# Mutating a minibinder against a Paenibacillaceae alpha/beta fold hydrolase

The target is an alpha/beta fold hydrolase from Paenibacillaceae.

Target sequence: MAMFTSNGIPIYYEIEGKGFPLIGIQGKDSNLDWWHPATRNALADKYRFIMLDNRGTGRSGHPAEEYGIADMATDVVGLMDELQIEKTYVLGQSMGGMLAQEVALQNPDRVEKLVLVCTTPGVARAALSSQMLELISGKVVLSSPQDSLRLLFPEWFIRDNPALMEQLTKLMQRYPIDQRTASIHDVAYQSFDSYDRLPAISVPTLVIHGEADWIFTPAHAEILAQRIPDAQLLMVPDAGHGVFLQAHERIIERLARFLTVLPLVSANSFVF

Starting binder sequence: DLQRYWHTWNDRMLTVYIKFLESLDPDDPEVKKQLAIAKKARADNRRLFKAYKAKNGDDDSGTVPALPL

Co-folded model of the target and the binder:
Amino acid sequence: MAMFTSNGIPIYYEIEGKGFPLIGIQGKDSNLDWWHPATRNALADKYRFIMLDNRGTGRSGHPAEEYGIADMATDVVGLMDELQIEKTYVLGQSMGGMLAQEVALQNPDRVEKLVLVCTTPGVARAALSSQMLELISGKVVLSSPQDSLRLLFPEWFIRDNPALMEQLTKLMQRYPIDQRTASIHDVAYQSFDSYDRLPAISVPTLVIHGEADWIFTPAHAEILAQRIPDAQLLMVPDAGHGVFLQAHERIIERLARFLTVLPLVSANSFVF
Amino acid sequence: DLQRYWHTWNDRMLTVYIKFLESLDPDDPEVKKQLAIAKKARADNRRLFKAYKAKNGDDDSGTVPALPL
Repeated sequence: MAMFTSNGIPIYYEIEGKGFPLIGIQGKDSNLDWWHPATRNALADKYRFIMLDNRGTGRSGHPAEEYGIADMATDVVGLMDELQIEKTYVLGQSMGGMLAQEVALQNPDRVEKLVLVCTTPGVARAALSSQMLELISGKVVLSSPQDSLRLLFPEWFIRDNPALMEQLTKLMQRYPIDQRTASIHDVAYQSFDSYDRLPAISVPTLVIHGEADWIFTPAHAEILAQRIPDAQLLMVPDAGHGVFLQAHERIIERLARFLTVLPLVSANSFVF
Repeated sequence: DLQRYWHTWNDRMLTVYIKFLESLDPDDPEVKKQLAIAKKARADNRRLFKAYKAKNGDDDSGTVPALPL
């Protein structure tokens, strides 16, 4: 449990495990408590798993001045500098995937490999799903936090996993977001666009996406995988926007094959 | 309130999408189709939001629920 100051903003972070660094970036309106405990344990078993509360979320500061995804990405690089990390794996999901893309674009020499989960090069870059159109036309009204879980999961998963749904509902209430911060994040989220810059992401990249994601349809993942030169794609059947929570075991297995265990650089390399 | 938050979020999303579509080839049949769909959805959301505000007032204060997007 630790804090550092990024551009005058206190940023909360946690580190679990040892080895080559892996920074996990959570999505919009969440925080590092959203990493499933099994995911945290599995990643910490192999890597130095570093997690942060993005500015405006959780235990981090809530600046009132407007900012974009690129500004939030500087907090991730600032955390690397605080921890004296020259190069890391970066894993981002949803809005955290937008931050991860910006980190890789602005700091190509600081990213060893990139993992993009349930994310997009830009919210407008693919046709909206029929479910999204129904929702955003105002014909469907989500009236409770439990109803918001329909954004993340197919109905069968919600029905079959009531204990997990209760836990996520409690997480949604633990660190409520103020309306000013929510508006700043909504604008940043909806304004982000990396489409034309994707060919400049030169590092090995794994794109992971749920086939049932209607927030960002699978077309978003296909765009990422096609336009990033060294990209692989894992499409997870029957998984929604909450793909990492829904299918953490399968994703962790795939990550183990993609994220090699790298030794720390040793000063001993110049010893006689 | 969650419903005011959704109507505002919806309008912003549709506006970004419409603006993007309007920057594309206006003679592309798929662009035409998507633009018509998006504009109808925005009109529907605006009509419903206006009706909601008339019934429930125009106060846009307080906290919002987490939307883990």

Every structure and every effect on binding described here was computed, not measured in an experiment.

## Step 1: Y5→W/N10→Y/R12→Q/F20→L

Four mutations changed the binder's first helix. Y5 had hydrogen-bonded to target K28 and D186, and N10 to the backbone of target L135. R12 had formed a salt bridge with target D186, and F20 had rested on target A124 and R125.

The set was predicted to diminish binding severely, so the starting design remained the incumbent. The variant could not be placed reliably on the target, and no single mutation could be blamed.

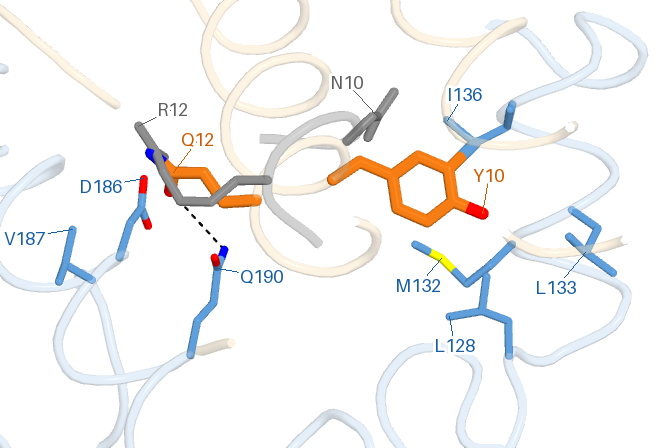
R12→Q and N10→Y near target I136, D186 and Q190, with old side chains gray, new ones orange and target residues blue. Dashes in these pictures mark polar contacts in a single prediction; a bond that most other predictions lack is treated as absent in the text.

## Step 2: Q3→V

Binder Q3, early in the first helix, had leaned on target V141.

The modelled interface was essentially unchanged, and the incumbent stayed. Valine touched target S143 instead, apparently trading one peripheral loop contact for another of similar value.

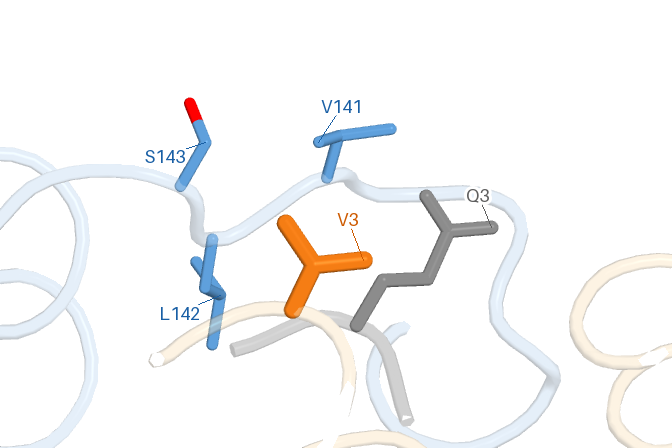
Q3→V beside target V141, L142 and S143.

## Step 3: Y17→R

In the first helix, binder Y17 had packed against target A124, A127 and L128, hydrogen-bonding to the L128 backbone.

Arginine was predicted to boost binding, and this variant became the incumbent. R17 still touched target A124 and formed hydrogen bonds to the backbone of A124 and A126. Its guanidinium group offers several donors, which probably suited the loop's exposed carbonyls better than a tyrosine hydroxyl did.

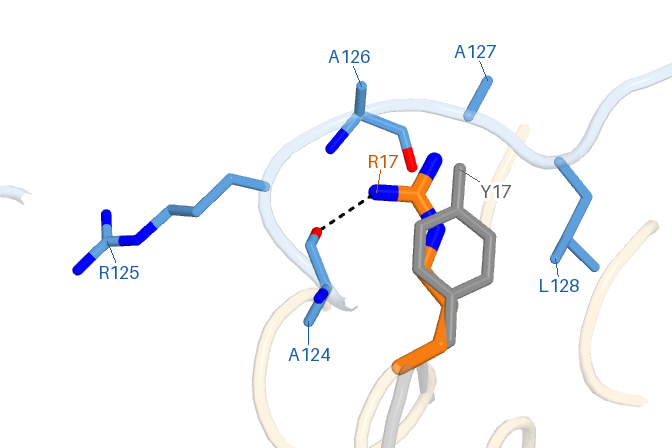
Y17→R at the target loop from A124 to L128.

## Step 4: R12→L/A41→N/V64→A/L69→E

Binder R12 had paired with target D186, while A41, in the second helix, had only grazed target L133 and I136. In the binder's tail, V64 had lain along target I177, and L69 had touched target I215 while its backbone bonded to K28 and S94.

The modelled interface deteriorated sharply, and the set was discarded. No dependable pose emerged. Placing a charge at L69's nonpolar contact may have been costly, but that change was never isolated.

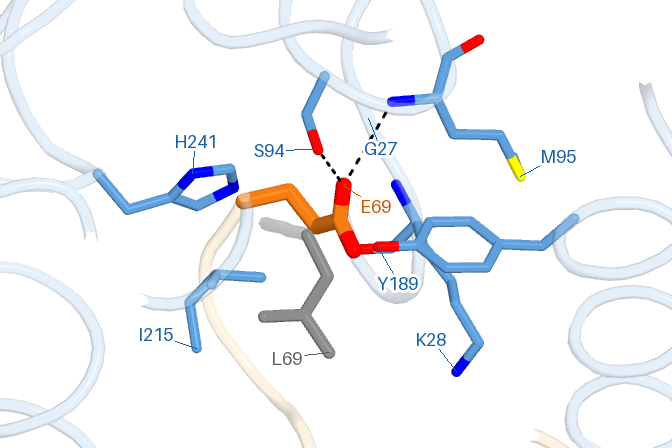
L69→E among target K28, S94, M95, Y189 and I215.

## Step 5: Y5→F/R17→K/A41→I/N45→Q

Binder Y5 had hydrogen-bonded to target K28 and D29, and R17 to the backbone of target A124 and A126. A41 and N45, in the second helix, had brushed target I136.

These mutations were predicted to be very harmful and were dropped. The binder's placement became uncertain. Phenylalanine lacks tyrosine's hydroxyl and lysine lacks arginine's spread of donors, so lost hydrogen bonds were a plausible, unproven cause.

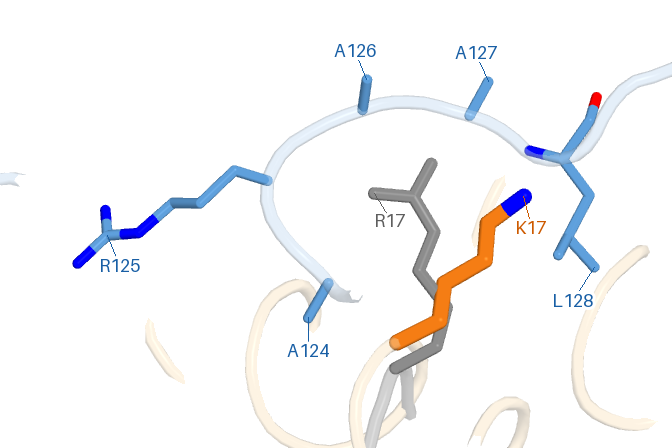
R17→K near target A124 and A126, with the variant laid onto the earlier design's pose.

## Step 6: M13→P

Midway along the first helix, binder M13 had packed against target L128 and made a backbone hydrogen bond to target Q190.

Predicted binding fell steeply, leaving the incumbent in place. P13 touched only target Q190. Proline has no amide hydrogen and tends to kink helices, so it probably strained this one besides giving up methionine's reach.

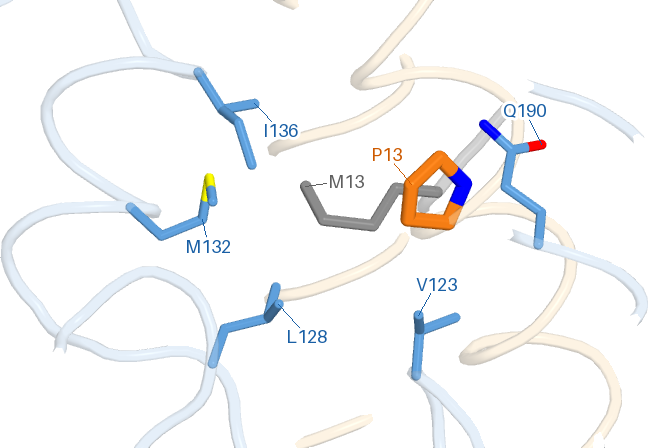
M13→P near target L128, M132 and Q190.

## Step 7: R12→D

Besides its salt bridge to target D186, binder R12 had hydrogen-bonded to target S183 and touched V187.

The charge reversal was predicted to be harmless, though it was not adopted. D12 sat against target D186 despite their like charges. The salt bridge seemed to contribute little overall, perhaps because water competed for both partners.

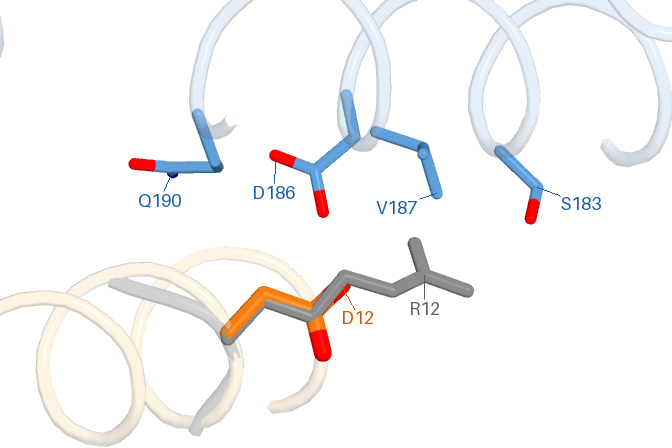
R12→D facing target S183, D186, V187 and Q190.

## Step 8: N10→F

In the incumbent's first helix, N10 had contacted only target I136.

The modelled interface improved, and F10 joined R17 in a new incumbent. The ring spread across target M132, L135 and I136. Covering this hydrophobic helical face with a large nonpolar side chain was the likely benefit.

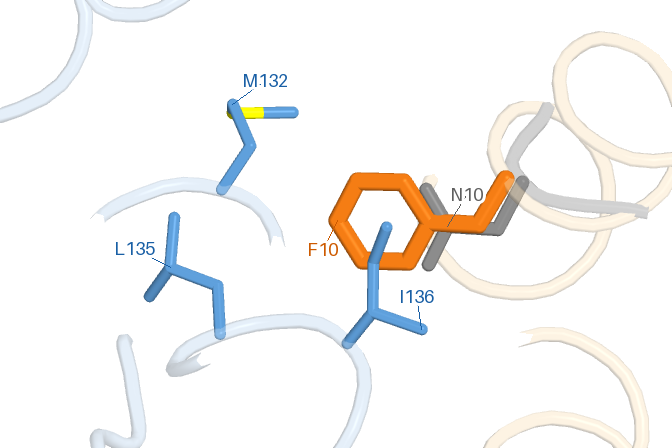
N10→F against target M132, L135 and I136.

## Step 9: P65→R

Binder P65, in the tail, had rested on target M172.

This mutation was predicted to diminish binding and was rejected. R65 touched target P145 instead, and the binder's first helix exchanged several contacts, with Y5 bonding to target D186 rather than D29. Proline's rigidity may have helped hold the tail in shape.

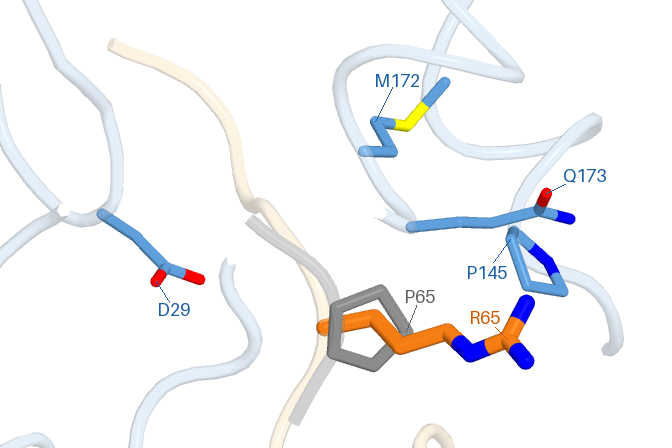
P65→R near target D29, P145 and M172.

## Step 10: L67→M

Binder tail residue L67 had touched target L152 and shared a backbone hydrogen bond with target D29.

Predicted binding hardly moved, so leucine stayed. Methionine kept both interactions and also reached target W34, S148, L151 and M172. However, binder A66 and P68 lost their packing on target M172 and L152, suggesting that contact had mostly been redistributed.

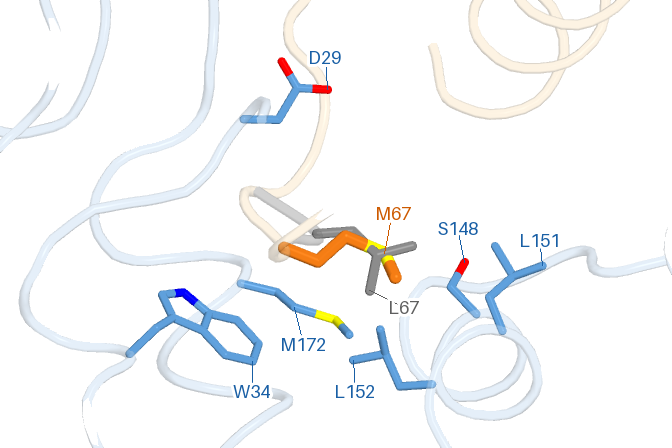
L67→M among target D29, W34, L151, L152 and M172.

## Step 11: F20→L

Late in the first helix, binder F20 had lain against target A124 and R125.

On its own, leucine was predicted to be harmful, and the incumbent kept F20. L20 touched the same target residues, so the contacts did not readily explain the loss. A broad, flat ring may simply have covered the loop better.

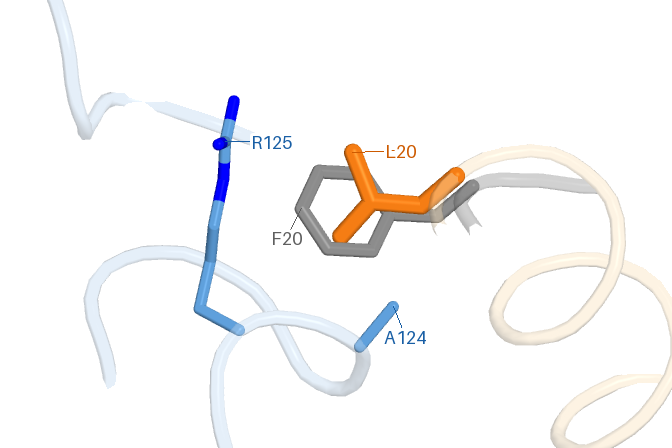
F20→L beside target A124 and R125.

## Step 12: F10→L

Binder F10 had spanned target M132, L135 and I136.

With leucine the modelled interface deteriorated, so phenylalanine was retained. L10 reached only target I136, as asparagine had. Hydrophobicity alone seemed insufficient: the side chain apparently also needed enough size to bridge the patch.

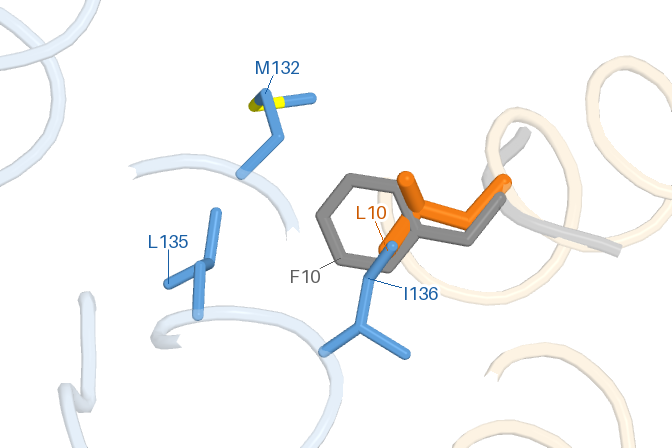
F10→L against target M132, L135 and I136.

## Step 13: L48→Y/V64→W/A66→N/P68→T

Binder L48, in the second helix, had touched target S137. In the tail, V64 and A66 had made backbone hydrogen bonds with target I177 and M172, respectively, and P68 had packed against target W34 and L152.

Together the mutations were predicted to diminish binding, and none was kept. Y48 shifted to target G138, W64 reached target Q179 and A182, and N66 and T68 added hydrogen bonds, including to target N31 and S30. The richer contacts did not explain the decline; burying polar groups or losing proline's stiffness may have outweighed them.

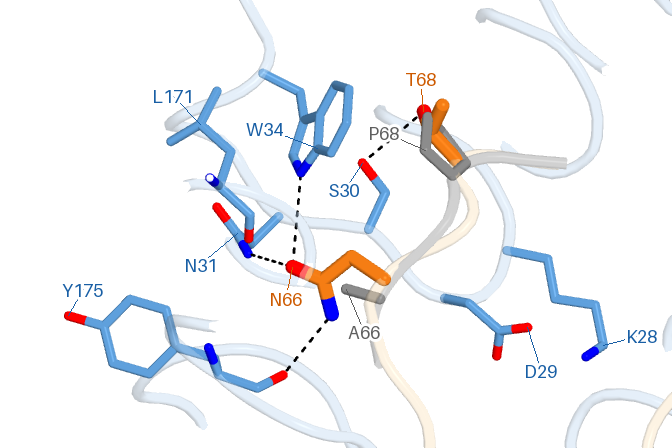
A66→N and P68→T near target D29, S30, N31, W34 and Y175.

## Step 14: A66→G

Binder A66 had met target M172 through both packing and a backbone hydrogen bond.

Glycine was predicted to be neutral, and the incumbent stood. The hydrogen bond survived while the packing disappeared, implying that alanine's methyl group added little.

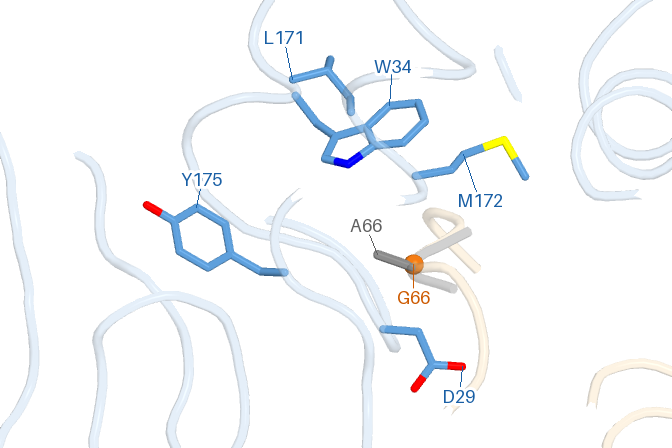
A66→G near target D29, W34 and M172.

## Step 15: R12→H

Binder R12 had again been engaged with target S183, D186 and V187.

The modelled interface held steady, and arginine remained. H12 hydrogen-bonded to target D186 and lay against V187 and Q190. Like aspartate before it, histidine suggested that this position did not need a positive charge.

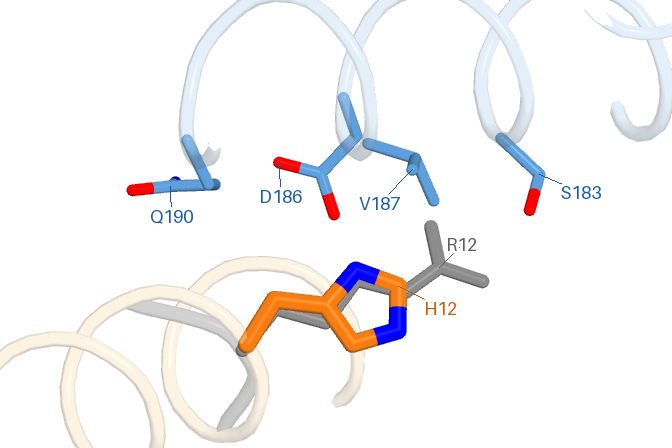
R12→H facing target S183, D186, V187 and Q190.

## Step 16: W6→L/T8→K/W9→F/A66→G

In the first helix, binder W6 had touched target L151, and T8 had skimmed target D186. W9 had packed against target M132, D186 and Y189, hydrogen-bonding to D186. In the tail, A66 had contacted target M172.

The combination was predicted to be helpful and became the incumbent. L6 settled on target L142, while F9 stayed against target D186 and Y189 and gained a backbone hydrogen bond to Q190. K8 and G66 made only marginal contact. Since A66→G alone had been neutral, the gain probably arose in the helix, perhaps from a better fit of smaller side chains, but no one mutation could be credited.

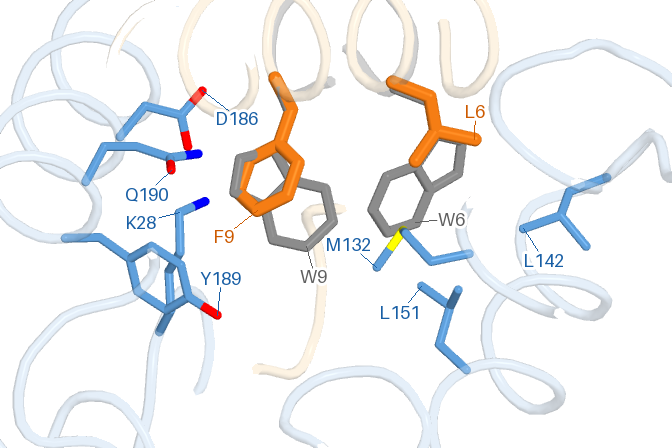
W9→F and W6→L near target L142, L151, D186, Y189 and Q190.

## The resulting design

The best design carried W6→L/T8→K/W9→F/N10→F/Y17→R/A66→G. Its modelled interface was confident and greatly improved over the start.

Final binder sequence: DLQRYLHKFFDRMLTVRIKFLESLDPDDPEVKKQLAIAKKARADNRRLFKAYKAKNGDDDSGTVPGLPL

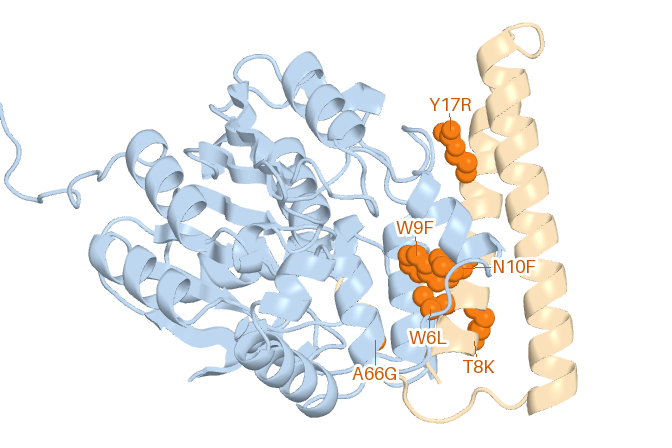
The final complex, with the target pale blue, the binder pale orange and side chains that differ from the start as orange spheres.

## What this target wants from a binder

The predictions favored an intact first helix carrying phenylalanine at binder position 10 over the target's M132, L135 and I136 patch, arginine at 17 to bond with the backbone of target A124 and A126, and phenylalanine at 20 against target A124 and R125. Leucine at 6 and phenylalanine at 9 were favored only as part of a group. Binder Y5 and the tail through L69 also made close contacts, although Y5 and L69 were never tested alone.

Binder positions 3, 12, 66 and 67 tolerated the single substitutions tried. The predictions argued against proline in place of M13, leucine at 10 or 20, and arginine in place of P65. Extra contacts along the tail did not by themselves improve predicted binding.